The target was the bacterial protein ApaG: MNTSSLGDNIQIHIETAYLNEQSDPEAHRYVFSYHITITNHNSFPVQLISRRWVITDGNEQIQEVMGEGVVGEQPVIQPGESYSYTSGTVLPTEVGSMQGHYAMVSEALGEFIAPIPPFTLALPNALH

The starting binder was a nanobody, numbered sequentially along its chain: EVQLVESGGGLVQAGGSLRLSCVASGIIYSSYFMAWYRQPPGNERDWVATIIGGITLYADSVKGRFTVSRDNAKNTLYLQMNSLEPEDTATYYCWDLNRNIWGQGTLVTVSS

Folding the sequences together gives this model.
Amino acid sequence: MNTSSLGDNIQIHIETAYLNEQSDPEAHRYVFSYHITITNHNSFPVQLISRRWVITDGNEQIQEVMGEGVVGEQPVIQPGESYSYTSGTVLPTEVGSMQGHYAMVSEALGEFIAPIPPFTLALPNALH
Amino acid sequence: EVQLVESGGGLVQAGGSLRLSCVASGIIYSSYFMAWYRQPPGNERDWVATIIGGITLYADSVKGRFTVSRDNAKNTLYLQMNSLEPEDTATYYCWDLNRNIWGQGTLVTVSS
């Protein structure tokens, strides 16, 4: 059984923000938030089980983060519904990127991966 | 459903210390991104300190005097406040950025 196509029906929308108050450029610390909305376009419920992030900073240094759930939850997302959460990360540079995947499960078809397309973390005006 | 409750505020003399607690009620979660803010009387809410995973960040005005920490087993965020000054007088709020929820605040009054 090929379960990789189930991820094609998981829509992932990401909005980022730079948290200026909490950053300290003199210490090379740049704090970002990301708000993620996950929409299940399958005809059956799916459950988010775990996440894996690959975080790349402006010096091309890579950090990986893995863990069960998101923000302490393993939500079940019904057909046509969405689940949203906010989290954050700290970069040593003004610009970087994140990508990764969610591991998900469907009662009917078992485990599958929902890829997270790369997105940019940047200070306002850092991408000029 | 998660609620945040701050405690530990009160009246303290300048130079004194207080420890604030922010307890998360409900299902135990691994909150990753939490902060302390304060609102001085008649002023806007100012950022004090943030914890992101194992990283702690502080506003310049509190660096070296305040320490933020977390006990995940108790769902509790702490703010240890030392060398308190009258300018630290404020209502202190905790914020869970992951869930975008705020506590109701605890008042700290520092007398000169």

Every structure and binding outcome described here was predicted by computation, and none was measured.

The first variant combined S30A and F33I in CDR1. The binder's Ser30 had grazed the target's Val71 and Gly72, while its Phe33 rested against Leu19, Gln22, Val31 and Gly88. The predicted grip loosened, and the starting sequence remained the working design. The binder shifted, bringing its Ile52 against the target's Gly88, but Ala30 made no lasting contact and Ile33 only brushed Ser87. Losing the broad aromatic ring was the likelier cause, although the two changes were not separated.

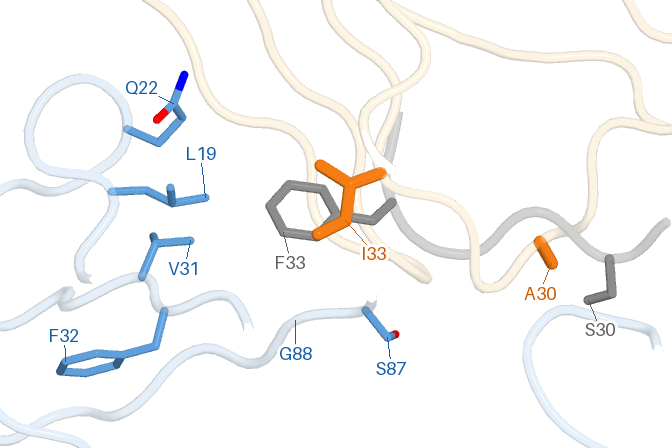
F33I and S30A near the target's Leu19, Gln22, Val31 and Gly88, with old side chains gray, new ones orange and target residues blue. These views use one predicted model apiece and draw its polar contacts as dashes; the description keeps to bonds found in a majority of the models.

I52Y replaced a CDR2 isoleucine that lightly touched the target's Val31, Gly88 and Val90. This sequence was predicted to bind far more loosely and was dropped. It could not be placed reliably on the target. The space there may have suited a medium-sized aliphatic side chain but been too tight for tyrosine.

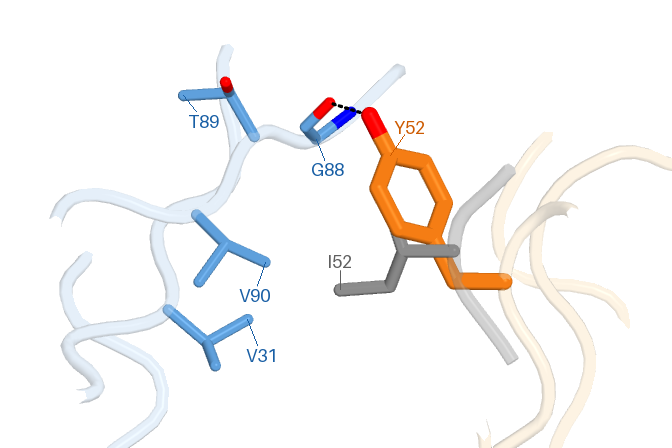
I52Y beside the target's Val31, Gly88 and Val90.

L97N, in CDR3, exchanged a leucine lying against the target's Thr86 for a polar amide. The modelled complex was less favorable than the working design's, and the change was not kept. Asn97 found no stable partner and the binder moved. Its Tyr32 and Phe33 reached the target's Thr86, but Phe33 left Val31 and Gly88, and Leu57 left Arg29. The leucine's nonpolar contact had probably helped keep the whole binding face aligned.

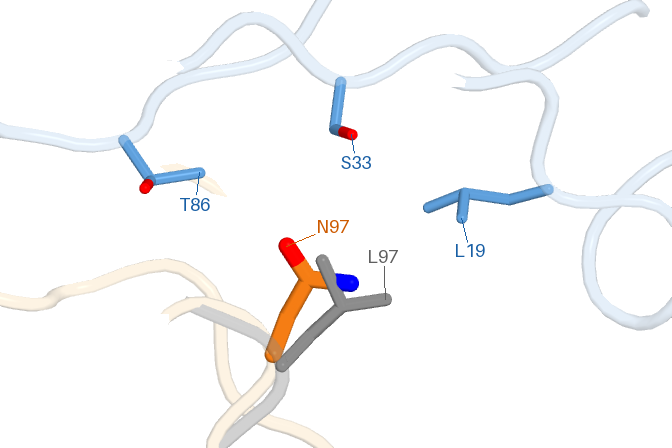
L97N near the target's Leu19, Ser33 and Thr86, with the old binder laid onto the new pose.

L97N was then paired with L57A, which shortened a CDR2 leucine resting on the target's Arg29. The predicted grip weakened greatly, and both changes were discarded. No dependable binding position emerged. Since L97N alone had cost less, removing nonpolar contact from a second loop probably compounded the damage.

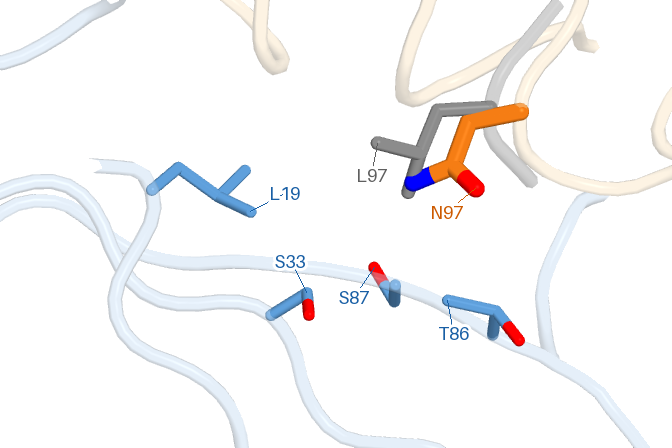
L97N near the target's Leu19, Ser33, Thr86 and Ser87.

Y29S put a small hydroxyl side chain in CDR1, where tyrosine had only skimmed the target's Gly72. The sequence was predicted to bind about as tightly as before, so the working design kept Tyr29. Ser29 sat against Gly72 and hydrogen-bonded to its backbone. A bond to an exposed loop competes with water, which may explain why it brought no clear gain.

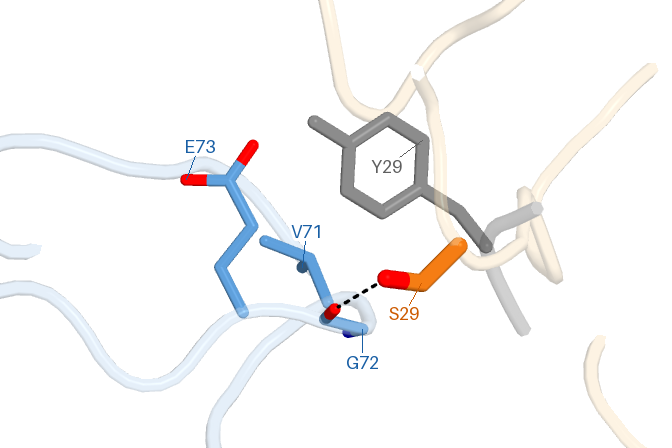
Y29S beside the target's Val71, Gly72 and Glu73.

N98I replaced a CDR3 asparagine that lay against the target's Val71 and hydrogen-bonded to the backbone of Thr86 through both its side chain and its main chain. In the model, this variant bound far less favorably and was set aside. Its position on the target was uncertain. Isoleucine lacks the amide needed for the side-chain bond, and its branching may also have disturbed the backbone pairing.

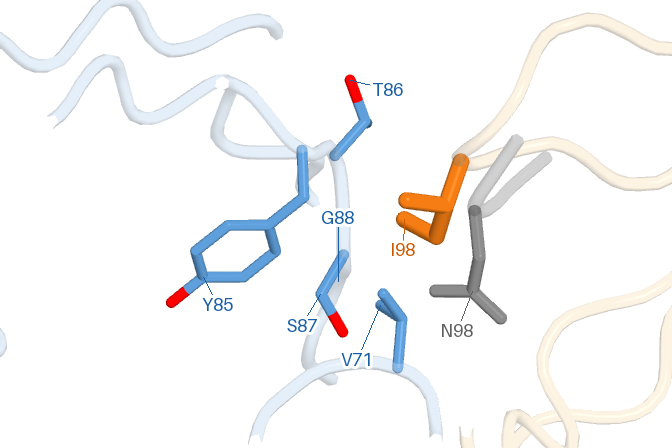
N98I near the target's Val71, Thr86 and Ser87, with the variant laid onto the earlier design's pose.

L57G removed the binder side chain that rested on the target's Arg29. The computed grip slackened, and Leu57 stayed. Gly57 made only faint contact with the arginine. Arginine has a nonpolar stem beneath its charged tip, and covering that stem probably required a substantial aliphatic side chain.

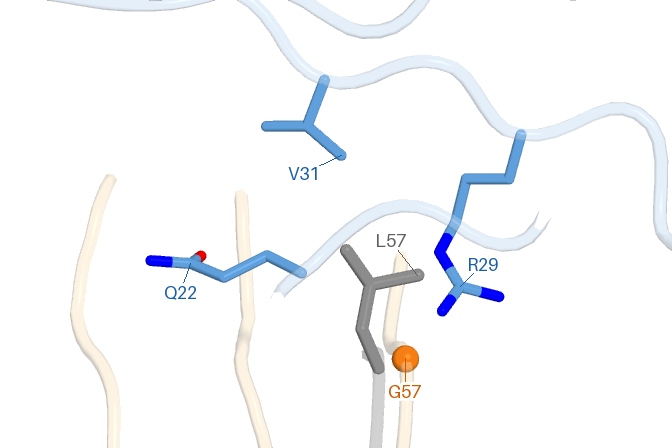
L57G near the target's Gln22, Arg29 and Val31.

I52G stripped away the side chain that grazed the target's Val31, Gly88 and Val90. The sequence was predicted to bind more loosely and was not carried forward. Gly52 held no contact, and the binder's Phe33 lost the target's Leu19 and Val31, although its Tyr29 gained contact with Val71 and a hydrogen bond to the Gly72 backbone. Despite its light touch on the target, Ile52 may have mattered as a support for Phe33.

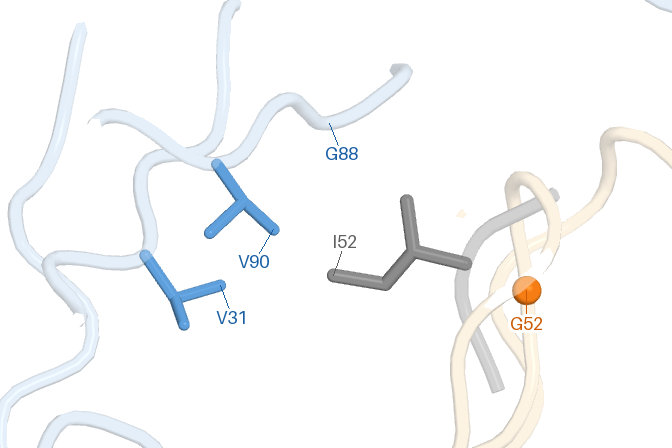
I52G beside the target's Val31, Gly88 and Val90.

Y29L and N98R came together, replacing the binder's tyrosine near the target's Gly72 and its asparagine bonded to the Thr86 backbone. Modelled binding was less favorable, and neither was kept. In a shifted pose, Leu29 had no regular partner, while Arg98 formed a salt bridge with the target's Glu15 and a hydrogen bond with His35. The binder's Phe33 slid from Val31 and Gly88 to the target's Ser33 and Thr86, and Leu97 lost Thr86. The salt bridge apparently did not repay the lost contacts, though neither change was isolated.

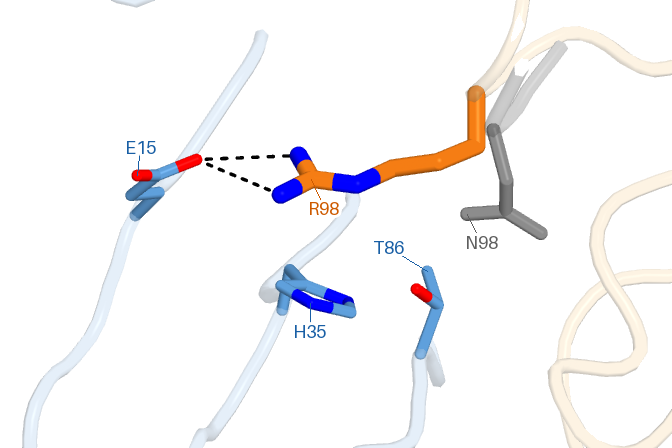
N98R with the target's Glu15, His35 and Thr86, the old binder laid onto the new pose.

Y29W and I52R enlarged two binder residues with light contacts, the first to the target's Gly72 and the second to Val31, Gly88 and Val90. The predicted hold became far weaker, and the working design stood. The variant settled into no credible pose. A long, charged side chain among those valines was a plausible cause, in line with the poor result for I52Y, but the tryptophan may have contributed.

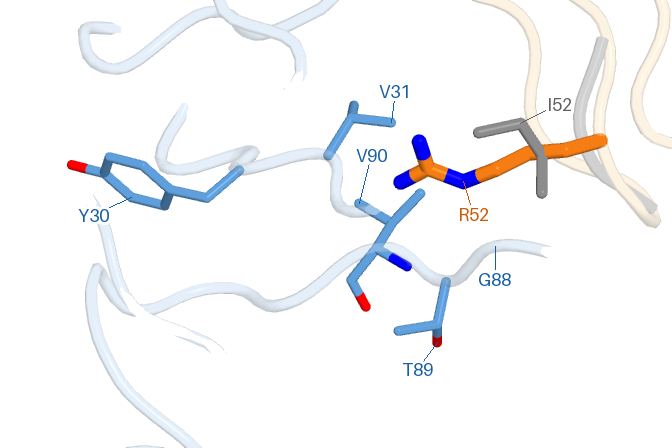
I52R near the target's Val31, Gly88 and Val90, with the variant laid onto the earlier design's pose.

I55T and L57I altered CDR2, where Ile55 had brushed the target's Val90 and Leu57 had rested on Arg29. This sequence was predicted to bind more tightly and became the working design. Thr55 made no lasting contact, while Ile57 stayed against Arg29. The binder's Trp47 gained a backbone hydrogen bond with the target's Glu21, Phe33 traded Val31 for Ser87, and Leu97 lost Thr86. These mixed effects did not clearly explain the gain or assign it to either change.

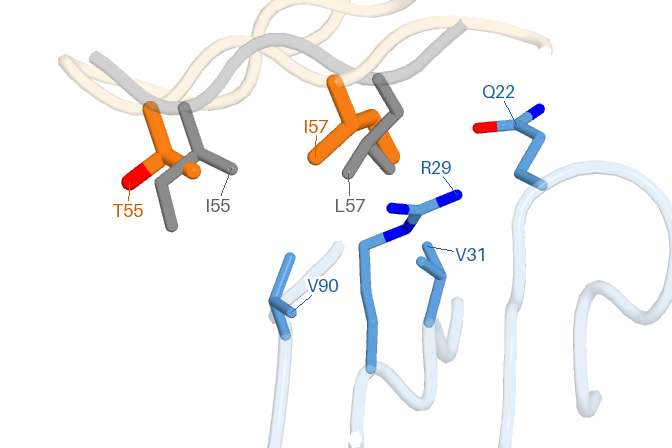
L57I and I55T near the target's Gln22, Arg29, Val31 and Val90.

T50S removed a methyl group from a CDR2 threonine that both pressed against and hydrogen-bonded to the target's Gln22. The modelled complex was more favorable, and Ser50 joined the working design. The hydrogen bond survived, and the binder's Tyr37 formed another to Gln22. Phe33 moved off the target's Ser87 and onto Gln22 and Val31, while the binder's Lys63 no longer sat near the like-charged Arg29. The smaller side chain probably gave Gln22 room to settle among its partners.

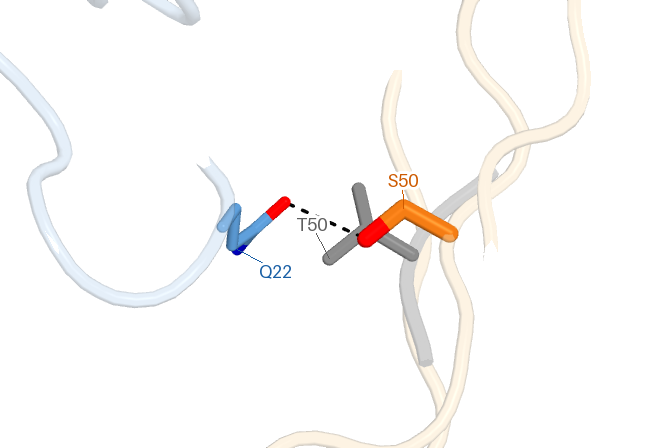
T50S beside the target's Gln22.

I57L restored the binder's original leucine in place of the isoleucine lying on the target's Arg29. The predicted grip loosened, so Ile57 was retained. Leucine still touched Arg29, but the binder's Lys63 again came close to that positive charge. Isoleucine's branching may have set the loop in a way that avoided this repulsion. The reversal showed a preference for Ile57 in this background and left the role of Thr55 open.

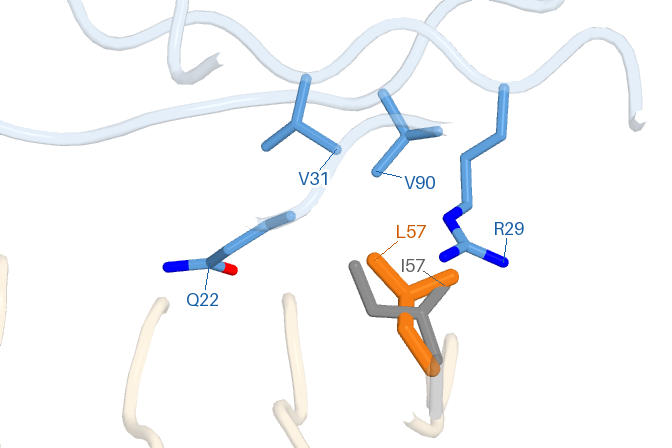
I57L near the target's Gln22, Arg29, Val31 and Val90.

Y32N and N98Q were made together. The binder's Tyr32, in CDR1, lay against the target's Val65, while Asn98 touched Val71 and hydrogen-bonded to Ser87 and the Thr86 backbone. The sequence was predicted to bind more loosely and was dropped. Asn32 only grazed the target's Arg51, Val71 and Ser87. Gln98 kept Val71 and Ser87 and touched Thr86, but lost the bond to its backbone, and the binder's Arg99 swapped a hydrogen bond to the Val71 backbone for a salt bridge with Glu73. Either the missing ring or the longer amide could have been responsible.

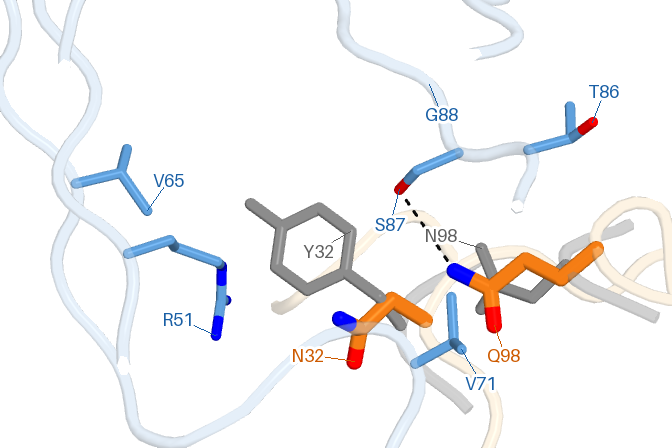
N98Q and Y32N near the target's Arg51, Val65, Val71, Thr86 and Ser87.

F33M put a flexible chain in place of the binder's ring that spanned the target's Leu19, Gln22, Val31 and Gly88. Modelled binding was far less favorable, and Phe33 remained. Met33 reached only Ser87 and Gly88. The binder's Tyr37 also lost its bond to the target's Gln22, and Leu97 came away from Thr86 and Ser87. Together with the variant carrying F33I, this suggested that the site needed a flat, rigid ring as well as hydrophobicity.

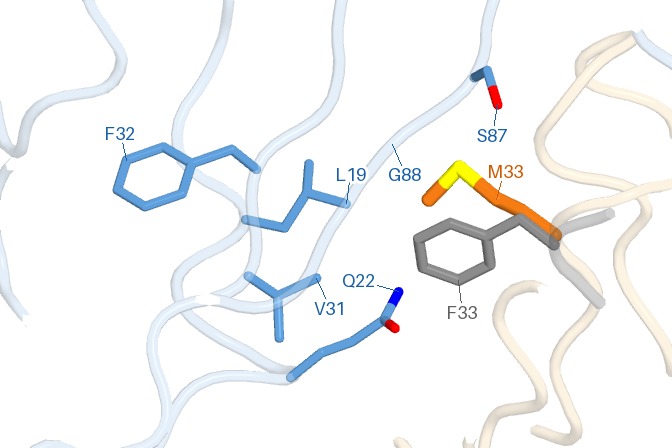
F33M near the target's Leu19, Gln22, Val31, Ser87 and Gly88.

R99A truncated a CDR3 arginine that hydrogen-bonded to the backbone of the target's Val71. The predicted grip tightened, and the change entered the working design. Ala99 had no persistent contact and Asn98 lost its bond to the target's Ser87, while the binder's Tyr29 gained contact with Glu73. The contacts alone did not account for the improvement, though holding a long, flexible arginine in place may have cost more than its bond returned.

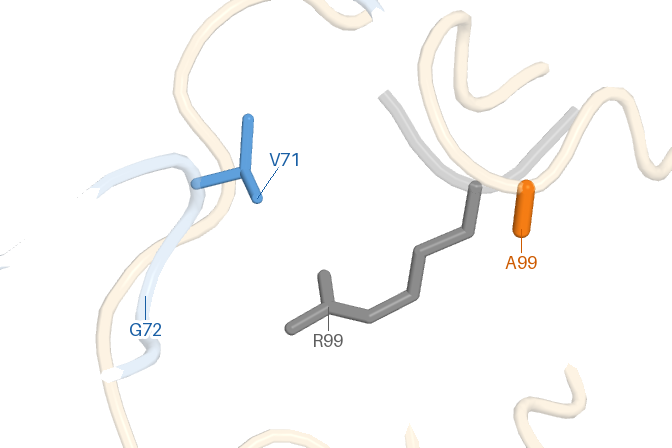
R99A beside the target's Val71 and Gly72.

The best design overall carried T50S, I55T, L57I and R99A, and was predicted to bind far better than the start, with a confidently modelled interface: EVQLVESGGGLVQAGGSLRLSCVASGIIYSSYFMAWYRQPPGNERDWVASIIGGTTIYADSVKGRFTVSRDNAKNTLYLQMNSLEPEDTATYYCWDLNANIWGQGTLVTVSS

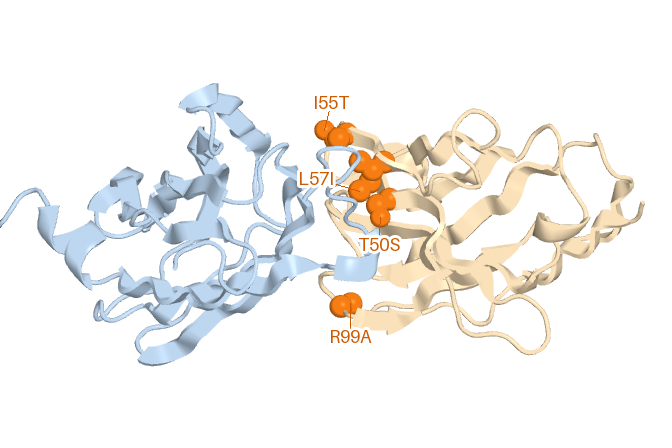
The whole final complex, with the target pale blue, the binder pale orange and the side chains that differ from the start as orange spheres.

The predictions favored a binder with an aromatic ring, Phe33, over the target's Leu19, Gln22, Val31 and Gly88. Around the target's Glu21 and Gln22, they favored hydrogen bonds from the framework's Tyr37, the broad surface of Trp47, and a small Ser50 bonded to Gln22. Medium-sized aliphatic side chains suited binder positions 52, 57 and 97, with Ile52 apparently supporting Phe33, Ile57 covering the target's Arg29 and Val90, and Leu97 lying on Thr86 and Ser87. The short amide of Asn98, against the target's Val71 and bonded to the Thr86 backbone, fared better than every variant that replaced it. Position 29 accepted serine as well as tyrosine, and position 99 did better with alanine than arginine.

The predictions argued against losing the ring at 33, either emptying or crowding position 52, cutting back 57, and putting a polar amide at 97. New salt bridges did not rescue variants that had given up the bond to the Thr86 backbone. Positive charge near the target's Arg29 also appeared best avoided, and a similar pairing of like charges, between the binder's Asp60 and the target's Asp24, remained in the final design and was never tested.